Engineer: This site on a bacterial GntR family transcriptional regulator mixes exposed hydrocarbon with asparagines, arginines and glycine-rich loops. How does a minibinder cover the greasy parts while satisfying the polar ones?

The target is: MQFSDPRSIYLQLADAICDLILRGTYASAEKIPSVRELAGEAGVNPNTILRTVSHLTDQGILYNQRGVGTFVSENARETIMQQRKKTFLDEELTSFFKKIELLGIDFTDLAPLWSQWKAVRQEVRHENQ

The starting binder is: SAYDLLSPHEKEVFRKALEAYREGGYSPENLPPELFETPEDREDARLYLIYMPDEDEEEFLSQ

Modelled complex:
């Protein structure tokens, strides 16, 4: 796979860091790895990491203490979740609504499908326990 | 250090940033644009001062 836009790479890295925060790998107030460590781990130029951490800092997910390091903000998880919900509602849900409108699917027809989806997931988890 | 991973041009931008900060008294936000060949270099310099000095500033100064 080939990356043709450096901006795209740093956004992908930003998402990866957010995933690690949501999983608990980086806890609130915890120092994240250094620019050197992140660049080495991701195989990218340090400038790409700098753009990544600056992006997350501008969003309030990280904060920096010069000479000490870059840290996970206290409300980082909430901020990430709110941003991801907004992106879903603004882009994916809109596309979904346009599709079901075109297909003539009434929204109320989706409730039993959702219930069925949940029931299947509960049955699978129960059997695997 | 992250400094060692930089290209020769990037290292020069870092040196200019450190000199402006330590000797010129400029903040990362107020770096003179005329010190840098491009606006992109100036932005890189700003980021170096904010995010890299926790490990690379000491190595640079110890040389």
């Amino acid at each position: 796979m080939q990356f043709s836009d450096p901006r795209s790479i740093y956004l992908q890295l930003a998402d990866a860091i957010c995933d690690l925060i949501l999983r608990g790998t980086y806890a609130s107030a915890e120092k994240i790895p250094s620019v050197r460590e992140l660049a080495g781990e991701a195989g990218v130029n340090p400038n790409t990491i700098l753009r990544t951490v600056s992006h997350l800092t501008d969003q309030g997910i990280l904060y920096n203490q010069r000479g000490v390091g870059t840290f996970v903000s206290e409300n980082a998880r909430e901020t990430i979740m709110q941003q991801r919900k907004k992106t879903f509602l603004d882009e994916e849900l809109t596309s979904f609504f346009k599709k079901i409108e075109l297909l003539g699917i009434d929204f109320t027809d989706l409730a039993p499908l959702w219930s069925q989806w949940k029931a299947v997931r509960q049955e699978v988890r129960h059997e695997n326990q | 250090s992250a400094y060692d991973l930089l290209s020769p041009h990037e290292k020069e931008v870092f040196r200019k940033a450190l000199e402006a900060y330590r000797e010129g008294g400029y903040s990362p936000e107020n770096l003179p644009p005329e010190l840098f060949e491009t606006p992109e270099d100036r932005e890189d310099a700003r980021l170096y001062l904010i995010y890299m000095p926790d490990e690379d500033e000491e190595e640079f100064l110890s040389q």

Analyst: We can compare each variant with the reference, the best design so far. All structures and binding effects here are computed, and none has been tested experimentally.

Engineer: How would D54Q, in the binder's third helix, change the interaction?

Analyst: It would weaken it, by prediction. D54 grazes the target's G67, V68 and G69, while glutamine finds no stable partner. Binder S1 also loses its backbone hydrogen bond to target R36. The shorter side chain may fit this turn better.

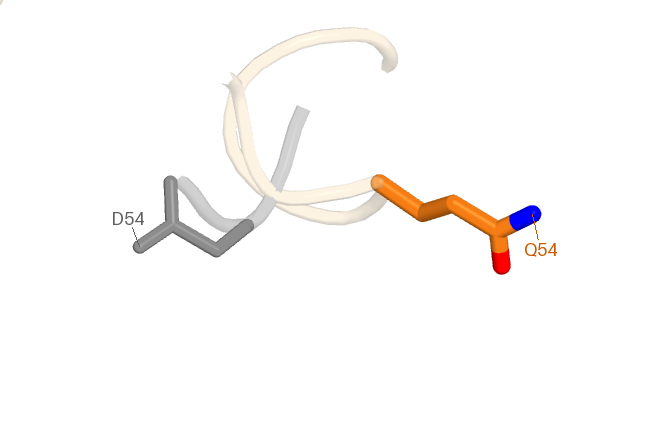
D54Q, with the old binder laid onto the new pose, old side chain gray and new orange; target residues, otherwise blue, are too distant to draw. In every panel, a dashed line is a polar contact in that particular model; the text follows the consensus of the predictions, so the two can differ.

Engineer: What happens to binding with Y51N, in the second helix?

Analyst: It probably deteriorates sharply. Y51 rests against target L50, V53, S54 and N64 and hydrogen-bonds to T57. With asparagine, no reliable complex emerges. A small polar group presumably cannot cover this partly hydrophobic patch.

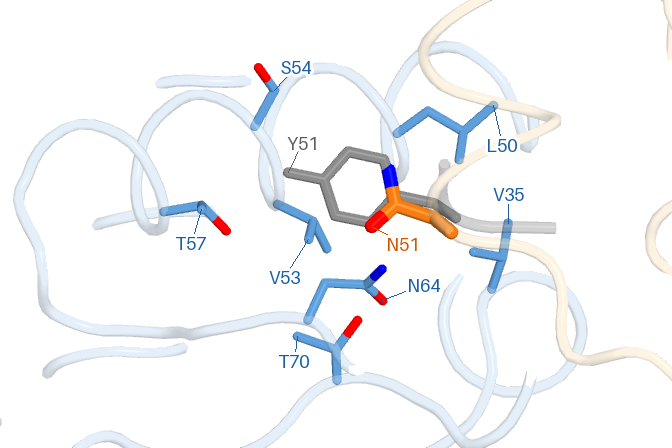
Y51N beside target L50, V53, S54, T57 and N64.

Engineer: I'm tempted to drop its neighbor, I50Y, from the panel. Would I miss a better binder?

Analyst: No, predicted binding declines. Either residue makes a backbone hydrogen bond to target N64, so the ring adds no contact. Binder Y51 also loses its bond to T57.

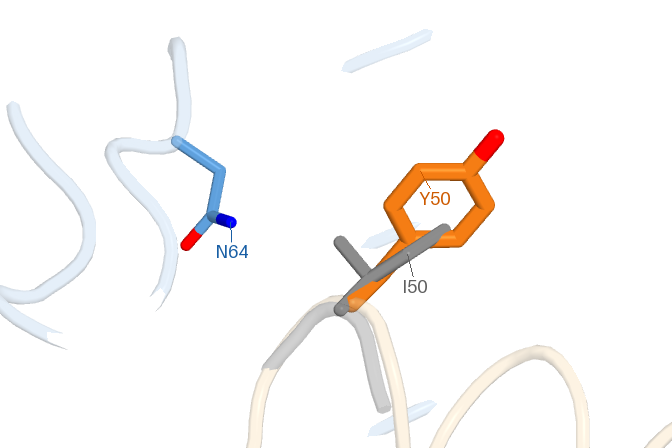
I50Y beside target N64.

Engineer: Does F14W, in the first helix, undermine what the reference does well?

Analyst: No, it builds on it, with a large predicted gain, and becomes the reference. Neither ring touches the target steadily, so the effect looks indirect. Binder M52 moves from target L50 to V35, D54 bonds backbone to backbone with G67, and D56 forms a salt bridge with R36, although S1 loses its bond there.

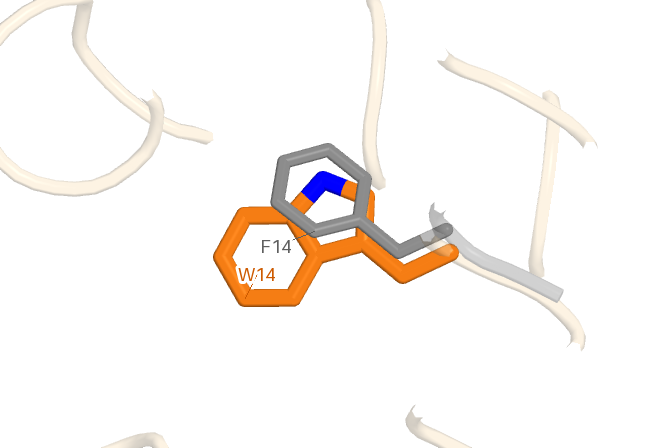
F14W, with no target residue close enough to draw.

Engineer: How would S1D+E10Y+Y51W change the interaction?

Analyst: It would weaken it greatly, the modeling suggests, leaving no trustworthy pose. Previously, binder S1 brushes target R36, E10 hydrogen-bonds to N45 and N47, and Y51 covers the L50 patch. Lost polar pairing or excess bulk could be responsible, but the substitutions cannot be separated.

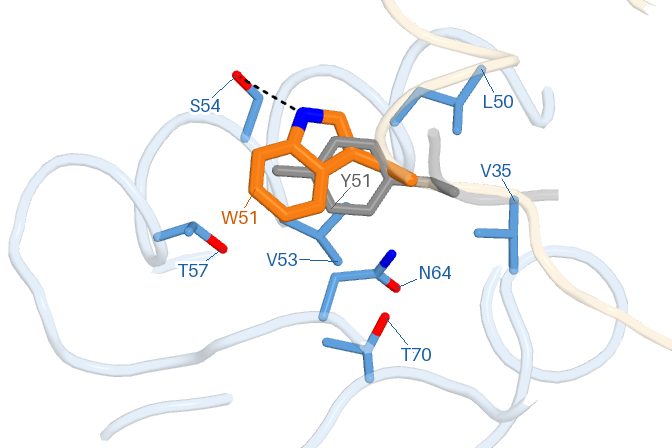
Y51W beside target L50, V53, S54, T57 and N64.

Engineer: What happens with I50Y now that W14 is present?

Analyst: Binding probably deteriorates again. The backbone bond to target N64 persists and binder L5 gains contact with A39, but Y51 again lets go of T57. The bulky ring may disturb its neighbor's seating.

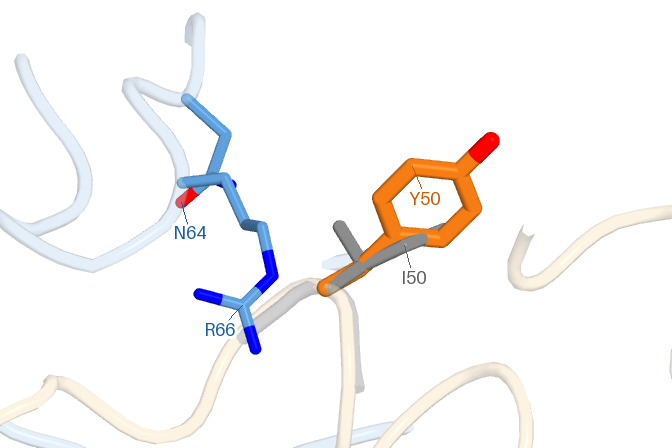
I50Y beside target N64 and R66.

Engineer: Would dropping L49E mean missing a better binder?

Analyst: No, predicted binding falls steeply, and the binder's placement becomes uncertain. L49, in the second helix, hydrogen-bonds to target R66 through its backbone. Glutamate might seem a natural partner for arginine, but leucine may be needed to hold that backbone in place.

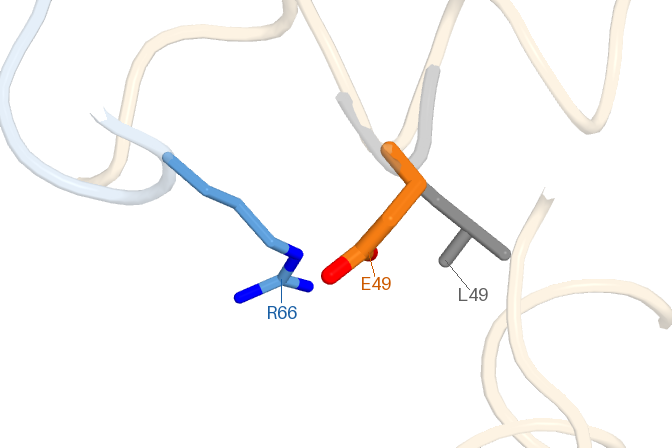
L49E beside target R66, with the variant laid onto the earlier design's pose.

Engineer: Does Y51F undermine the reference?

Analyst: No, it is predicted to keep pace, and we retain Y51. Phenylalanine covers the same target residues, touching T57 without a hydrogen bond. The hydroxyl therefore looks dispensable, and losing that bond is unlikely to explain I50Y by itself.

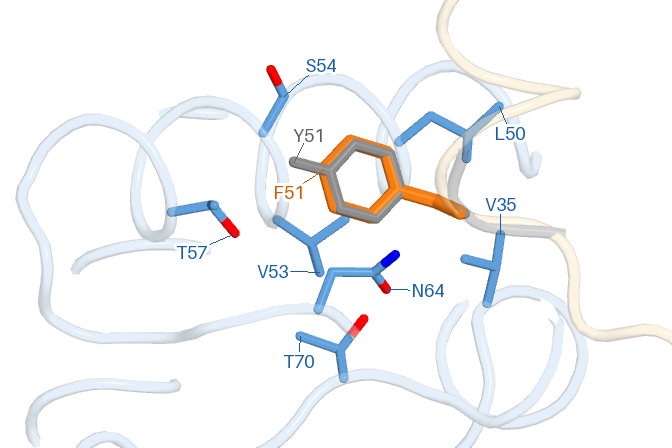
Y51F beside target L50, V53, S54, T57 and N64.

Engineer: How would A2P, in the opening loop, change the interaction?

Analyst: It would strengthen it, by prediction, so it joins the reference. Alanine touches target R36, whereas proline sits against A39 and binder Y3 takes over R36. Binder L5 shifts from P46 to G43 and V44, while E10 and Y48 lose hydrogen bonds to N47. Proline's rigidity may favor this arrangement.

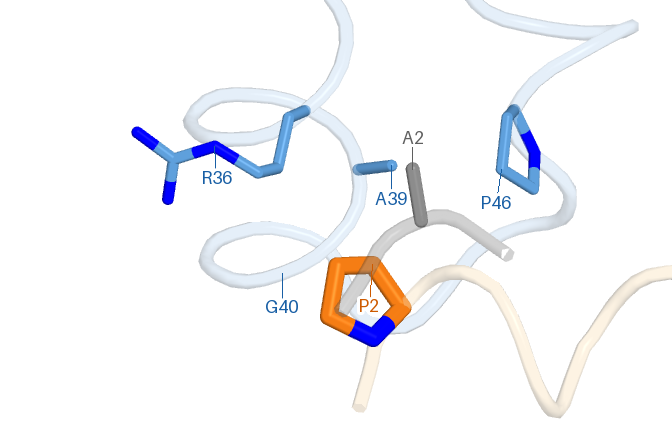
A2P beside target R36, A39, G40 and P46.

Engineer: What happens to binding with D54E?

Analyst: It probably deteriorates badly. Aspartate nestles against target G67 with a backbone bond, while glutamate holds no steady contact. Binder E10 and Y48 regain N47, but P2 loses A39, L5 loses G43 and W14 loses a contact it has acquired with P46. The charge is unchanged, so length seems the problem, as with glutamine.

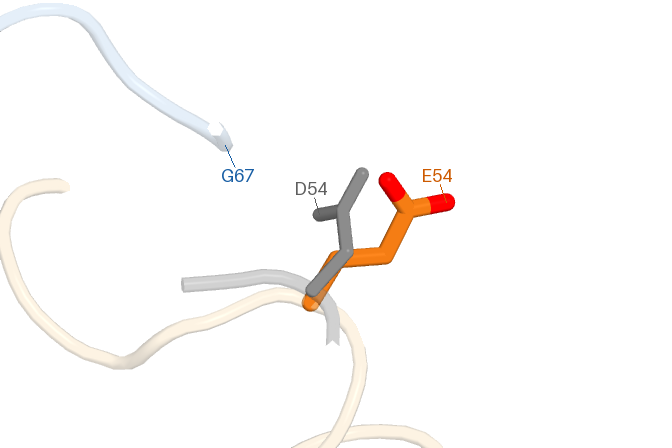
D54E beside target G67.

Engineer: Would I miss a better binder by dropping L5M?

Analyst: No, binding is expected to decline. Leucine, in the opening loop, touches target G43 and V44 and makes a backbone hydrogen bond to N45. Methionine keeps only V44, so staying hydrophobic is apparently insufficient.

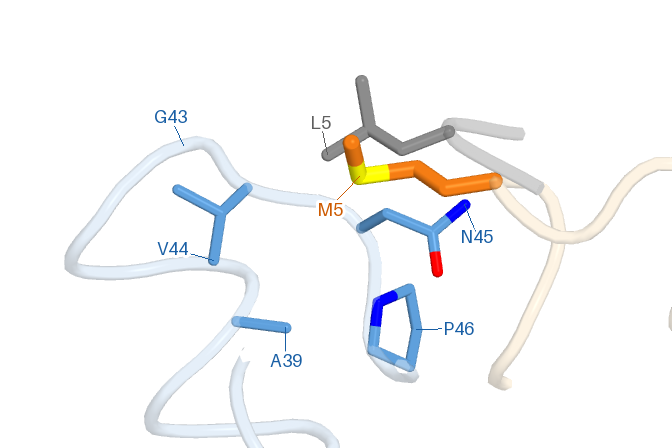
L5M beside target G43, V44 and N45.

Engineer: Does P2Q+L6M+Y51N undermine the reference?

Analyst: Yes, severely, in the predictions. Q2 retains target A39 and bonds to the backbone of R36, and M6 keeps leucine's contact with P46. N51, however, holds only L50 from tyrosine's patch, and binder L5 and D54 lose some contact. Y51N is the likeliest cause given its earlier showing alone, though the others may contribute.

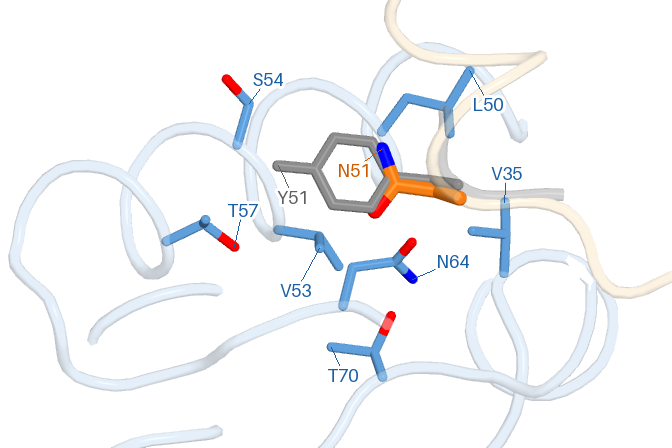
Y51N beside target L50, V53, S54, T57 and N64.

Engineer: How would L5R change the interaction?

Analyst: It likely wouldn't change it, so L5 stays. Arginine preserves the contacts with target G43 and V44 and the backbone bond to N45, while leaning on N45 and bonding to G43's backbone. Holding this loop, which methionine does less well, seems to matter more than charge.

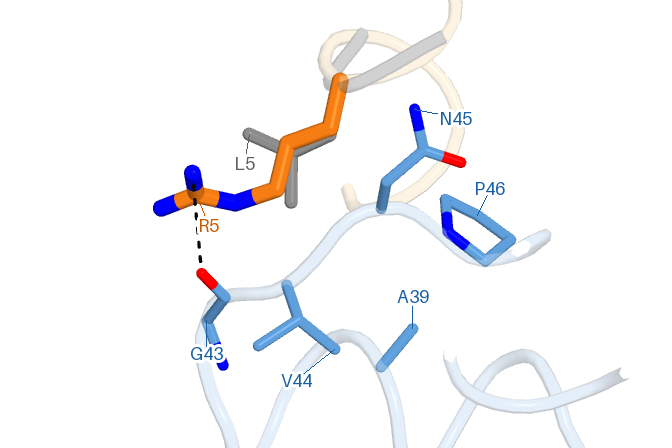
L5R beside target G43, V44 and N45.

Engineer: What happens when the binder carries Y3F+Y51I+P53D?

Analyst: Binding probably improves, and all three enter the reference. F3 keeps tyrosine's contact with target R36. I51 covers L50, V53 and S54 but gives up T57 and N64. In the loop after the second helix, D53 forms a salt bridge with K31 and touches V68, which proline only skims.

Elsewhere, binder P2 reaches G40, D56 bonds to V35's backbone, and I50 trades its N64 hydrogen bond for packing. L5 loses G43, and E57 loses its salt bridge with R66. No single substitution can take the credit.

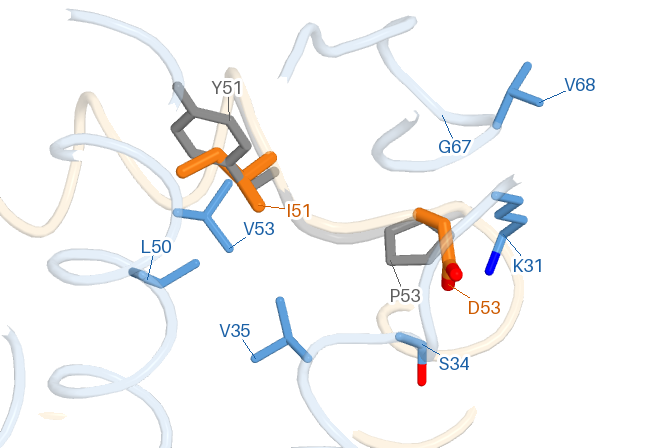
Y51I+P53D beside target K31, L50, V53 and V68.

Engineer: I'm tempted to drop D53S. Would that mean missing a better binder?

Analyst: No, predicted binding is about the same, and D53 stays. Serine gives up the salt bridge with target K31 and only brushes G67 and V68, so that charge pair appears optional.

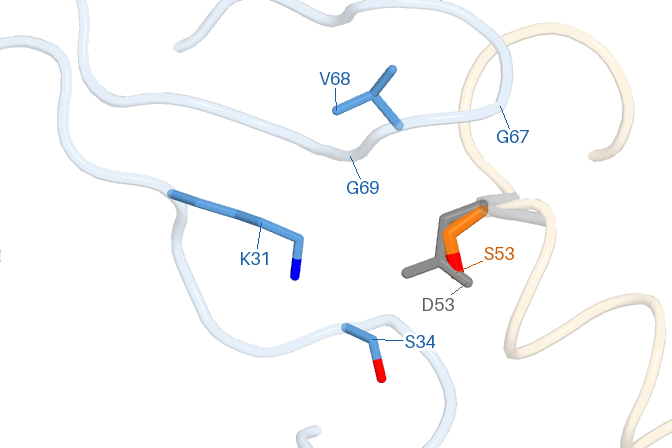
D53S beside target K31, G67 and V68.

Engineer: Does D53I undermine the reference?

Analyst: Yes, the predicted loss is large. Aspartate's contacts with target K31 and V68 give way to no dependable pose. Since serine is tolerated, a branched hydrophobic side chain probably crowds this spot or distorts the binder's loop.

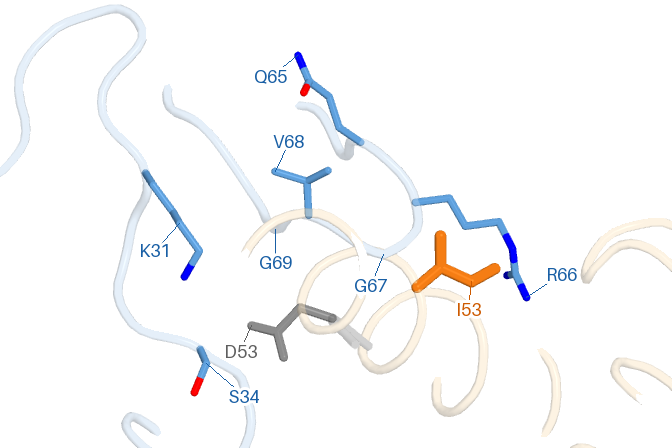
D53I beside target K31, G67 and V68, with the variant laid onto the earlier design's pose.

Engineer: How would D44L, in the second helix, change the interaction?

Analyst: It likely wouldn't, so D44 remains. Aspartate grazes target N47 and L50, while leucine lies against N47 and R51. But binder L47 loses R51 and I51 loses S54, so the changes may cancel.

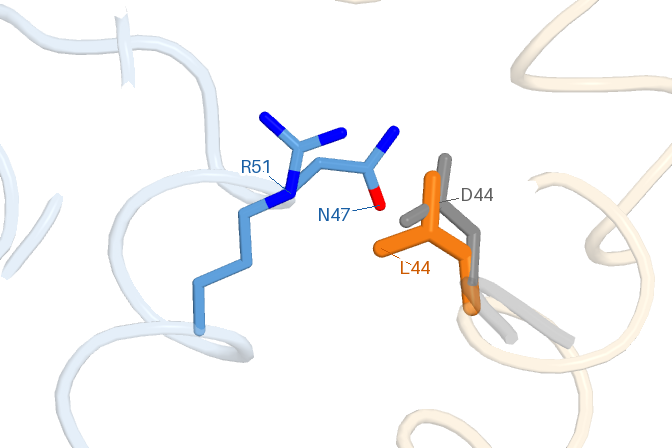
D44L beside target N47 and R51.

Engineer: Which design comes out best?

Analyst: The one carrying A2P+Y3F+F14W+Y51I+P53D, with a confidently modeled interface and far better predicted binding than the start: SPFDLLSPHEKEVWRKALEAYREGGYSPENLPPELFETPEDREDARLYLIIMDDEDEEEFLSQ

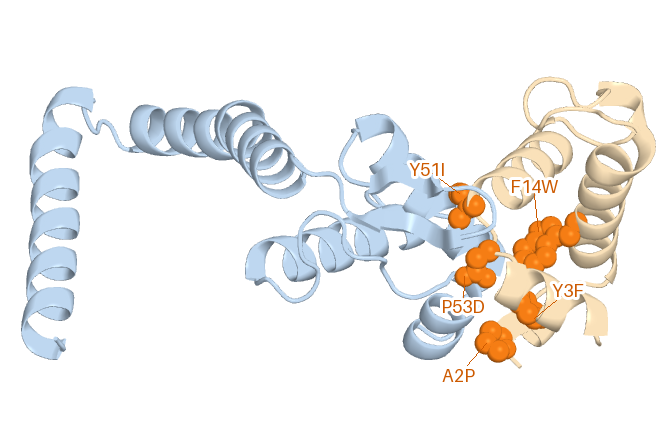
The final complex, target pale blue and binder pale orange, with side chains that differ from the start as orange spheres.

Engineer: What does this target want from a binder?

Analyst: The predictions favor hydrophobic cover for target L50 and V53, supplied at binder position 51 by tyrosine, phenylalanine or, alongside other substitutions, isoleucine. They favor tryptophan at 14, which ends up against target P46, N47 and L50 and hydrogen-bonds to N47. Proline suits position 2 beside target A39, while leucine or arginine at 5 holds the loop around N45.

On the polar side, binder L49 and D54 make backbone bonds to target R66 and G67, and D56 pairs with R36. Position 53 accepts a small polar residue, charged or not. The predictions argue against asparagine at 51, tyrosine at 50, glutamate at 49, methionine at 5, isoleucine at 53, and lengthening D54 to glutamate or glutamine.